# Tuning a minibinder against a Butyrivibrio flavodoxin family protein

The target was a flavodoxin family protein from an unclassified Butyrivibrio, possibly just one domain of it: MKVLVINGSPRNIGVTSKTLHVIEKELVDFGVDVEFVELGKINMSHCIGCCSCYTTGKCHIDDDAEELSKKIAEADGLVLGSPTYASNVSGIMKDFIDRGHFVIEQLLHGKYCVTVATGENYGNKDTLKVLNNLVLYSGGRLSDSVLIKAPFNDASGVEEMVNAKGKKAARKLFYGIGKKSVHPLQSLFHFIIFNFGIRSFVQKKGKKYSGVVKKWEAMGIC

The starting design was a 65-residue minibinder: QSPPAQLRMFIAMAKRMLAAKQQKLANMDPNDEERADEREGLRFDIDLNKQMLEVLYQFLAYRSQ

The two are predicted to dock like this:
């Protein structure tokens, strides 16, 4: 069992990072092979919107983003965590969302996921929604979602909550992967969005999206 | 069935599932520590169902143009 933990925080001592490390430690204690990725430390440029990956199946930018998406494609589970910046994910997480081939290539097909949003204001629910929609649109299954309200870089008032919610999310992810848990409503939601939205759109575009269609066929989803 | 008709059927089903989970949570003792994990699981399902319904309504509006 392989899980990637993706830290969208640029800071390694904040509430996001601490919550993700609680999840990592609990998964390791279950015997899971965990890779912890600091997005702030990888070499990743912004997406330039060229769209050539839709035809070729590969981004032209030669950096760490493409390799990270390949690791995710080979994993059984994914944990995505981000602090709340202006009612959204961090800029670093947004860069990976843009570069990661999540939705269009259905990167999370057959994968179980946990999402984590942290922040001190009301906008952290919006951050969590962004991460949840990314997982669902990409064909993933949400085992749990974690929301922590706390000041930036100050976990002192929420340590018990971070521990409790982090450990629970790790357990739900572990058992979800092992049991191949079924999520009927998430599956029906994805069926609608994919077949009447994403697939319908891509099919109308023809050869411009041939690299996408090849990847879908290889995964057996089209 | 047309895509808007199928989408309306899924919305109706999601609304019924949401109502059932809300009723189940309302009937549970909020202080029962043995069922705390079950209550938190229901909250997750309820919140996610609400989020999915928001998206389905927007998608229905788009498809009906």
């Amino acid at each position: 069992m392989k899980v990637l933990v993706i830290n969208g925080s640029p800071r390694n001592i904040g509430v996001t990072s601490k919550t993700l490390h609680v999840i990592e430690k609990e998964l390791v204690d279950f015997g899971v092979d965990v890779e912890f990725v600091e997005l702030g430390k990888i070499n990743m440029s912004h997406c330039i919107g060229c769209c050539s990956c839709y035809t070729t199946g590969k981004c032209h930018i030669d950096d760490d983003a493409e390799e990270l998406s390949k690791k995710i494609a080979e994993a059984d589970g994914l944990v995505l965590g981000s602090p709340t910046y202006a009612s959204n994910v961090s800029g670093i997480m947004k860069d990976f969302i843009d570069r990661g081939h999540f939705v269009i290539e259905q990167l999370l097909h057959g994968k179980y996921c946990v999402t984590v949003a942290t922040g001190e204001n009301y906008g952290n629910k919006d951050t969590l929604k962004v991460l949840n929609n990314l997982v669902l649109y990409s064909g993933g299954r949400l085992s749990d979602s974690v929301l922590i309200k706390a000041p930036f870089n100050d976990a002192s008032g929420v340590e018990e909550m971070v521990n409790a919610k982090g450990k629970k999310a790790a357990r739900k992810l572990f058992y979800g992967i092992g049991k191949k848990s079924v999520h009927p409503l998430q599956s029906l939601f994805h069926f609608i969005i994919f077949n009447f939205g994403i697939r319908s759109f891509v099919q109308k575009k023809g050869k411009k999206y041939s690299g996408v269609v090849k990847k879908w066929e290889a995964m057996g989803i089209c | 069935q047309s895509p808007p008709a199928q989408l309306r059927m899924f919305i109706a089903m999601a609304k019924r599932m949401l109502a059932a989970k809300q009723q189940k949570l309302a009937n549970m003792d909020p202080n029962d520590e043995e069922r705390a994990d079950e209550r938190e699981g229901l909250r997750f399902d309820i919140d996610l169902n609400k989020q999915m319904l928001e998206v389905l309504y927007q998608f229905l509006a788009y498809r009906s143009q």

The binder lay with two helices against a largely hydrophobic surface. From its first helix, F10 rested on target L188, F191 and I192. Its second helix brought L48, M52, V55, L56 and F59 against the target, with polar contacts from D37, Q51, E54 and R63. All structures and binding outcomes here were computed, and none was measured.

## Round 1: K24R

Binder K24, in the first helix, had no stable contact with the target. K24R was predicted to be about equivalent to the current lead, still the starting design. Arginine made no lasting contact either, which probably explains the indifference.

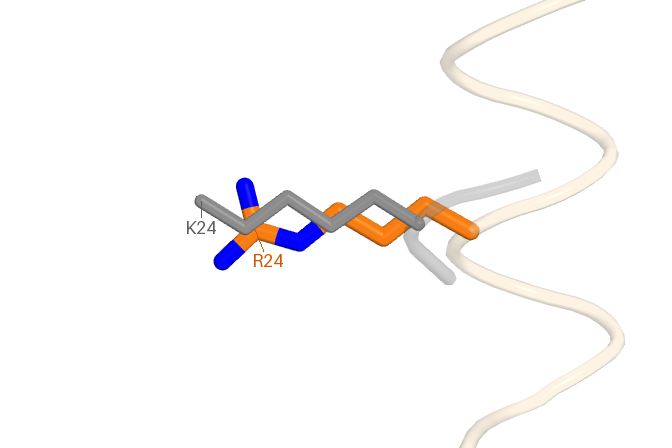
K24R, with no target residue near enough to draw; close-ups show old side chains gray, new ones orange and target residues blue. The close-ups each come from a single predicted structure, whose polar contacts are dashed; some don't hold up in repeat predictions, and the text doesn't count them.

## Round 2: P3L, M17E, F44Y

Binder P3 touched target F196, M17 touched L185, and F44 lay along L142 to S145. With these replacements, predicted binding went down. L3 kept F196, but E17 left L185 and Y44 held only D144 and S145. Lost hydrophobic contact was a plausible cost, though no single replacement could be blamed.

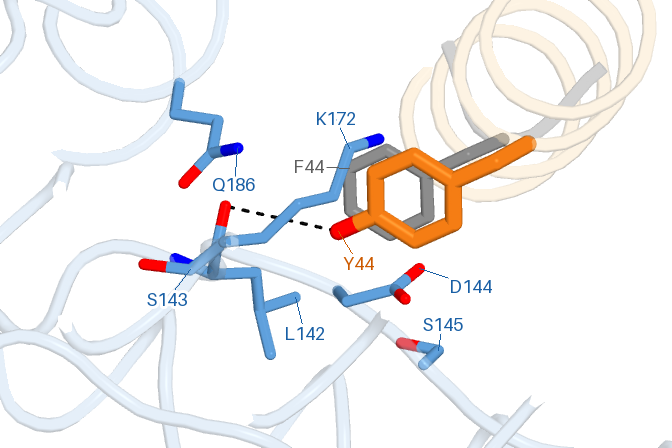
F44Y beside target L142, S143, D144, S145, K172 and Q186.

## Round 3: F59M

Binder F59 covered target I192, I193, F196 and G197. Introducing F59M produced no net change in modelled binding, and it was not kept. Methionine reached only the isoleucines, while binder M52 picked up Q186. A flexible hydrophobic chain apparently sufficed here.

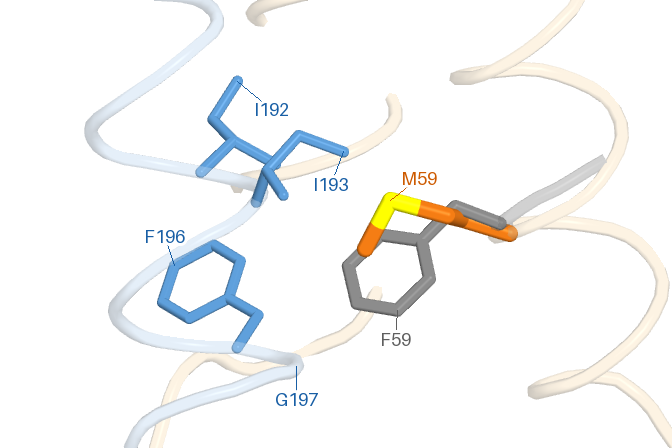
F59M with target I192, I193, F196 and G197.

## Round 4: F10M, L56M, R63I

Binder F10 sat against target L188, F191 and I192, L56 against F189 and I192, and R63 hydrogen-bonded to the F196 backbone. This variant underperformed the current lead in the prediction. Both methionines preserved the old contacts, but I63, unable to donate a side-chain hydrogen bond, came away from the target. Binder Q51 also lost its hydrogen bonds, so the cost may have been polar.

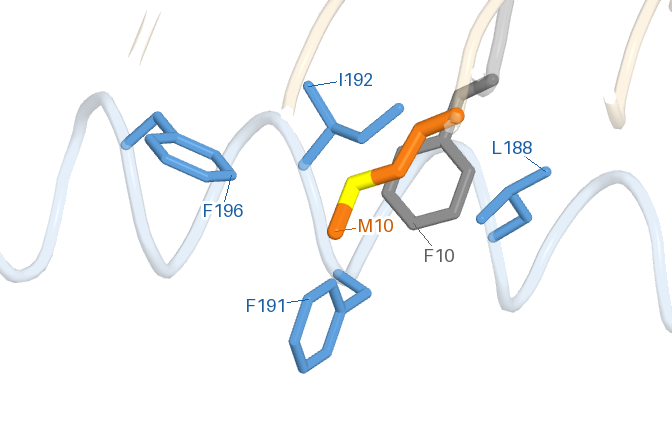
F10M among target L188, F191, I192 and F196.

## Round 5: Q51R

Binder Q51 leaned on target K129 and hydrogen-bonded to its backbone, N132 and N133. According to the model, Q51R probably boosted affinity, and it became the current lead. Arginine bonded to N133 and Y137, while binder L7 and F10 gained contact with F196. Its longer reach and the adjusted packing may have outweighed having a positive charge close to K129.

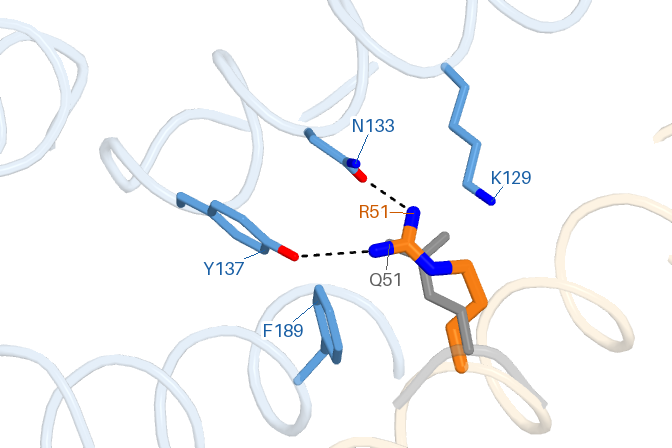
Q51R with target K129, N133, Y137 and F189, the old binder overlaid on the new pose.

## Round 6: L7V, E40Q, L48V

Binder L7 touched target F196, E40 grazed K168, and L48 nestled against L185, Q186 and F189. The result was a predicted regression from the current lead. V7 retained F196, Q40 lost K168, and V48 no longer reached Q186. Shorter, beta-branched valines may have filled space less well and suited the helices less, but neither was tested alone.

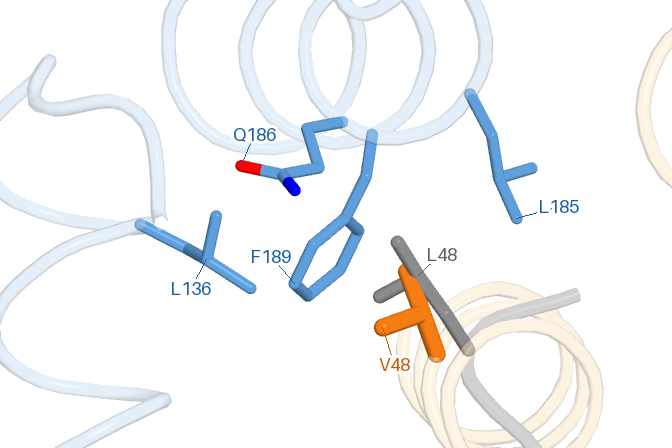
L48V facing target L136, L185, Q186 and F189.

## Round 7: M52Y

Binder M52 sat centrally, against target L185, L188, F189 and I192. M52Y was predicted to bind far more weakly than the current lead. Tyrosine kept these partners except L185, which binder D45 also lost. A rigid ring with a hydroxyl probably fitted this greasy spot less well than pliable methionine.

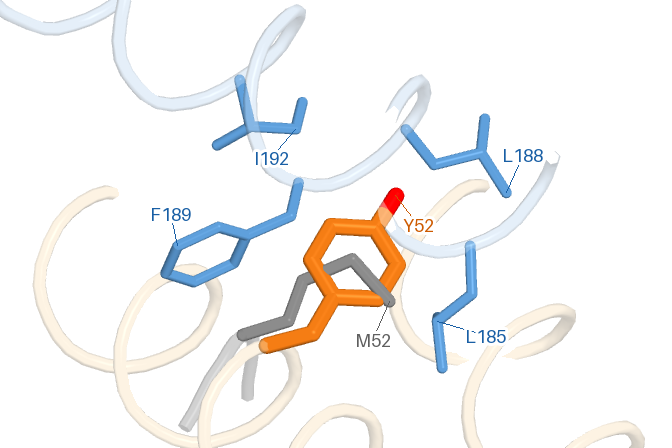
M52Y amid target L185, L188, F189 and I192.

## Round 8: F44Y, N49Q, F59Y

Binder F44 now only brushed target N132, L142, S145 and Q186, N49 touched L185, and F59 covered I192, I193, F196 and G197. Computed binding dropped steeply with these replacements. The model could not place the binder reliably, leaving no contacts to explain why.

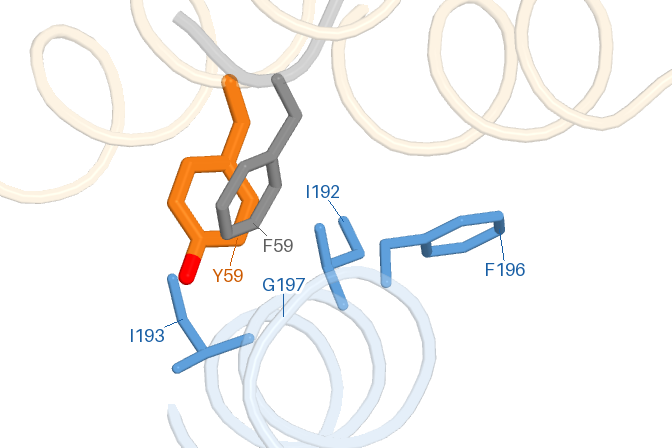
F59Y shown with target I192, I193, F196 and G197.

## Round 9: V55I

Binder V55 rested on target I193. Putting V55I into the current lead left predicted binding about the same, so valine stayed. Isoleucine additionally reached F189, suggesting room for an extra carbon but little reward for it.

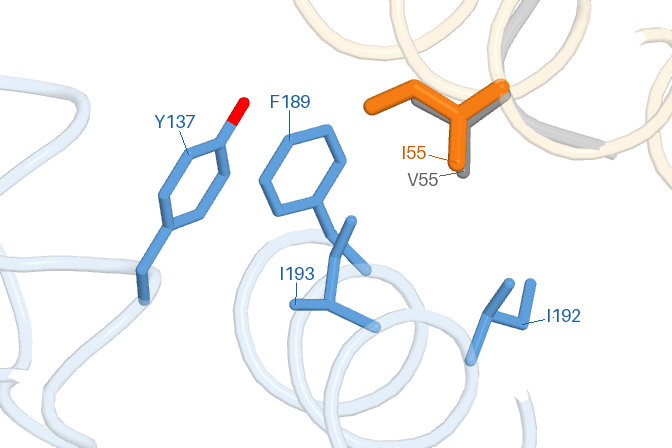
V55I near target Y137, F189, I192 and I193.

## Round 10: N49T, R51Q, V55I

Binder N49 touched target L185, R51 bonded to N133 and Y137, and V55 touched I193. The combination was predicted to underperform the current lead. The pose shifted: T49 stayed on L185, Q51 met K129 and bonded to N132, I55 moved to Y137 and F189, and binder L7 and F10 left F196. Undoing the round 5 replacement was the likeliest cause.

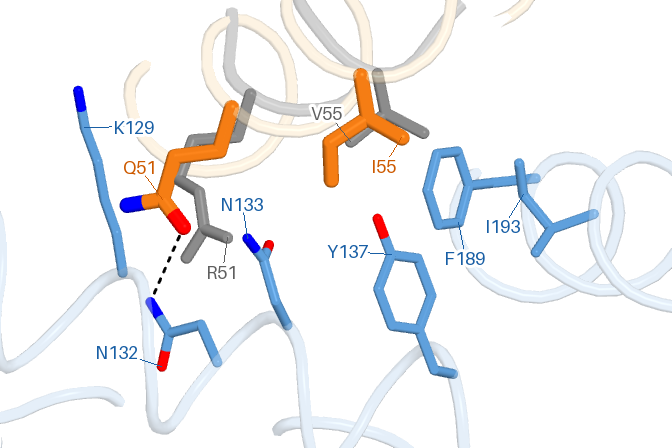
R51Q and V55I with target K129, N132, N133, Y137, F189 and I193, the old binder overlaid on the new pose.

## Round 11: N49T

Binder N49 lay against target L185. In the model, N49T alone probably did not alter affinity, and it was not adopted. Threonine only skimmed L185, so that contact seemed dispensable. With V55I also neutral alone, this pointed further toward R51Q in round 10.

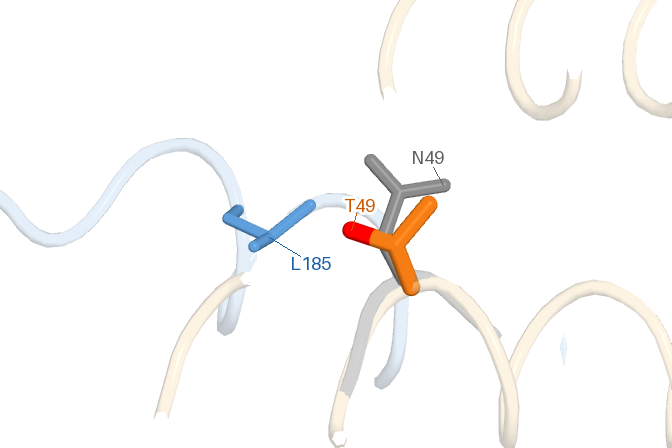
N49T next to target L185.

## Round 12: L48Y

Binder L48 fitted against target L185, Q186 and F189. L48Y was a large predicted step back from the current lead. Tyrosine kept those partners and added L136, so the contacts alone did not explain the loss. Crowding or a poorly accommodated hydroxyl might have been responsible.

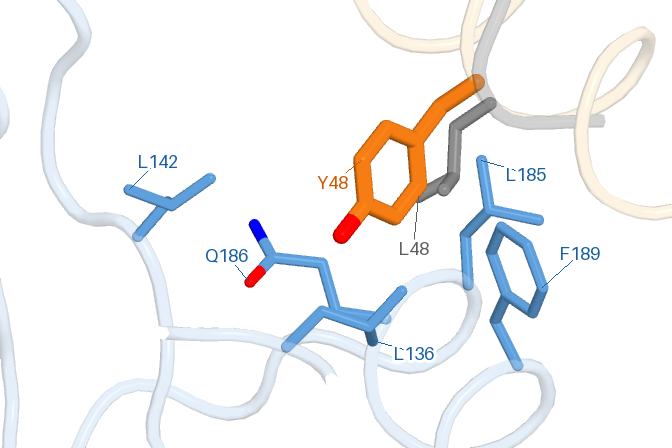
L48Y with target L136, L142, L185, Q186 and F189.

## Round 13: L48Y, F59M, R63Q

Binder L48 met target L185, Q186 and F189, F59 spanned I192, I193, F196 and G197, and R63 lay on F196, bonding to its backbone. Against the current lead, expected binding was much weaker. Y48 traded Q186 for L136, M59 held only F196, and Q63 lost the hydrogen bond. Binder M52 also lost L185, L188 and I192. Given round 12, L48Y could have accounted for much of this.

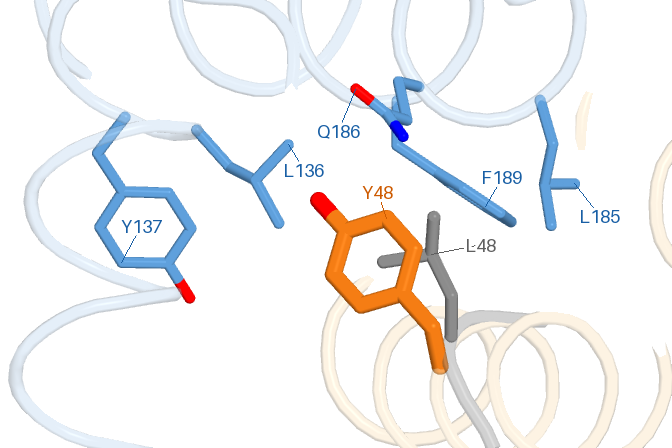
L48Y with target L136, Y137, L185, Q186 and F189.

## Round 14: L7M

Binder L7 leaned against target F196. L7M sent predicted binding down. Methionine still touched F196, although binder R63 stopped packing against that residue. Leucine's shape may have organized this end of the interface better.

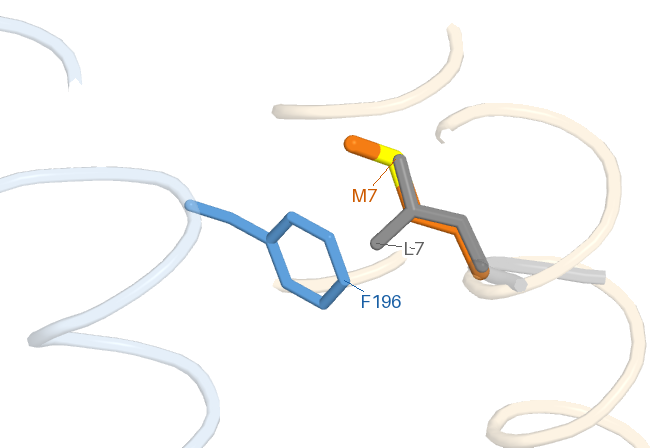
L7M beside target F196.

## Round 15: F10L, F44I, F59V

Binder F10 contacted target L188, F191 and F196, F44 lightly touched the area around L142, and F59 covered I192, I193, F196 and G197. Together, the replacements produced a large loss in modelled binding. No trustworthy arrangement of the complex emerged. Shrinking all these rings at once plausibly removed too much hydrophobic surface.

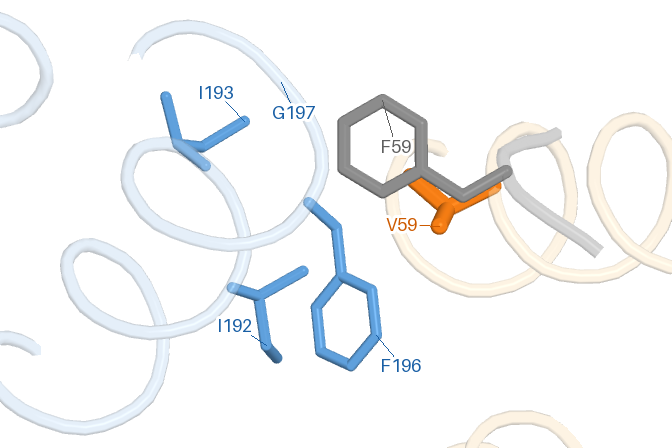
F59V shown with target I192, I193, F196 and G197.

## Round 16: N49T, R51E, R63Y

Binder N49 touched target L185, R51 bonded to N133 and Y137 near K129, and R63 engaged F196 and its backbone. This variant was predicted to outperform the current lead, and all three replacements were carried forward.

T49 only grazed L185. E51 bonded to N133 and lay against F189, removing the like-charge pairing with K129. Y63 preserved both interactions with F196 and added a hydrogen bond to S200, while binder Y62 gained one to K204. Since N49T was neutral alone, the benefit probably came from position 51, position 63 or both.

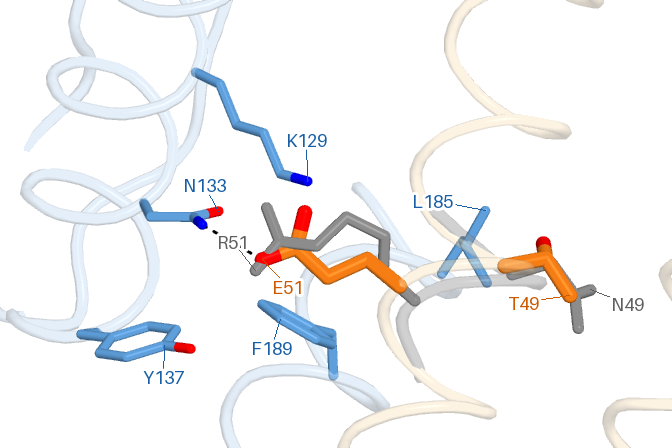
R51E and N49T with target K129, N133, Y137, L185 and F189.

## Round 17: Q6L, L7W, D37Q

Binder Q6 and L7 both touched target F196, and D37 formed a salt bridge with K168. By the model's estimate, these replacements probably lowered affinity sharply. L6 and W7 kept F196, and W7 added G197, but neutral Q37 lost the salt bridge. Binder F10 left L188 and F191, and E51 lost its bond to N133. Bulky tryptophan may have displaced the first helix, though its effect was not isolated.

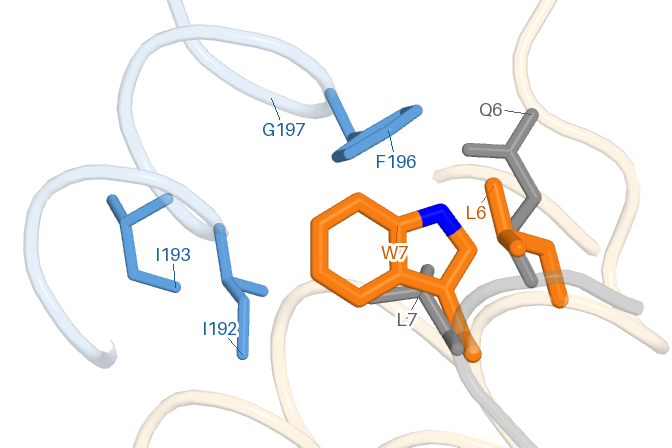
L7W and Q6L with target I192, I193, F196 and G197, the old binder overlaid on the new pose.

## What this target wants from a binder

The best design came from round 16 and differed from the start by N49T, Q51E and R63Y: QSPPAQLRMFIAMAKRMLAAKQQKLANMDPNDEERADEREGLRFDIDLTKEMLEVLYQFLAYYSQ

It was predicted to bind far better than the starting design, with a confidently modelled interface.

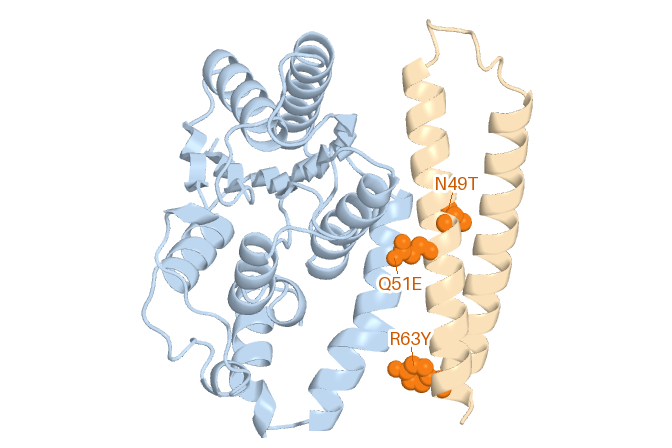
The final complex, target pale blue and binder pale orange, with side chains changed from the start as orange spheres.

The predictions favored well-fitted hydrophobic side chains along the target helix running from L185 to G197. That meant leucine at binder position 48 and methionine at 52 in the centre, with L7, F10, L56 and F59 alongside. Position 55 accepted valine or isoleucine, 59 tolerated methionine, and 49 took asparagine or threonine.

Around that core, the predictions favored polar partners. Arginine or glutamate at binder position 51 bonded to target N133 in the improved designs. The best also used Y63 against F196 and S200, Y62 toward K204, and D37 opposite K168, though their separate contributions were not established.

The clearest things to avoid were tyrosine at binder positions 48 or 52 and, less severely, methionine at 7. Shrinking the interface phenylalanines together also fared badly in the model. Touching more target residues did not by itself improve predicted binding.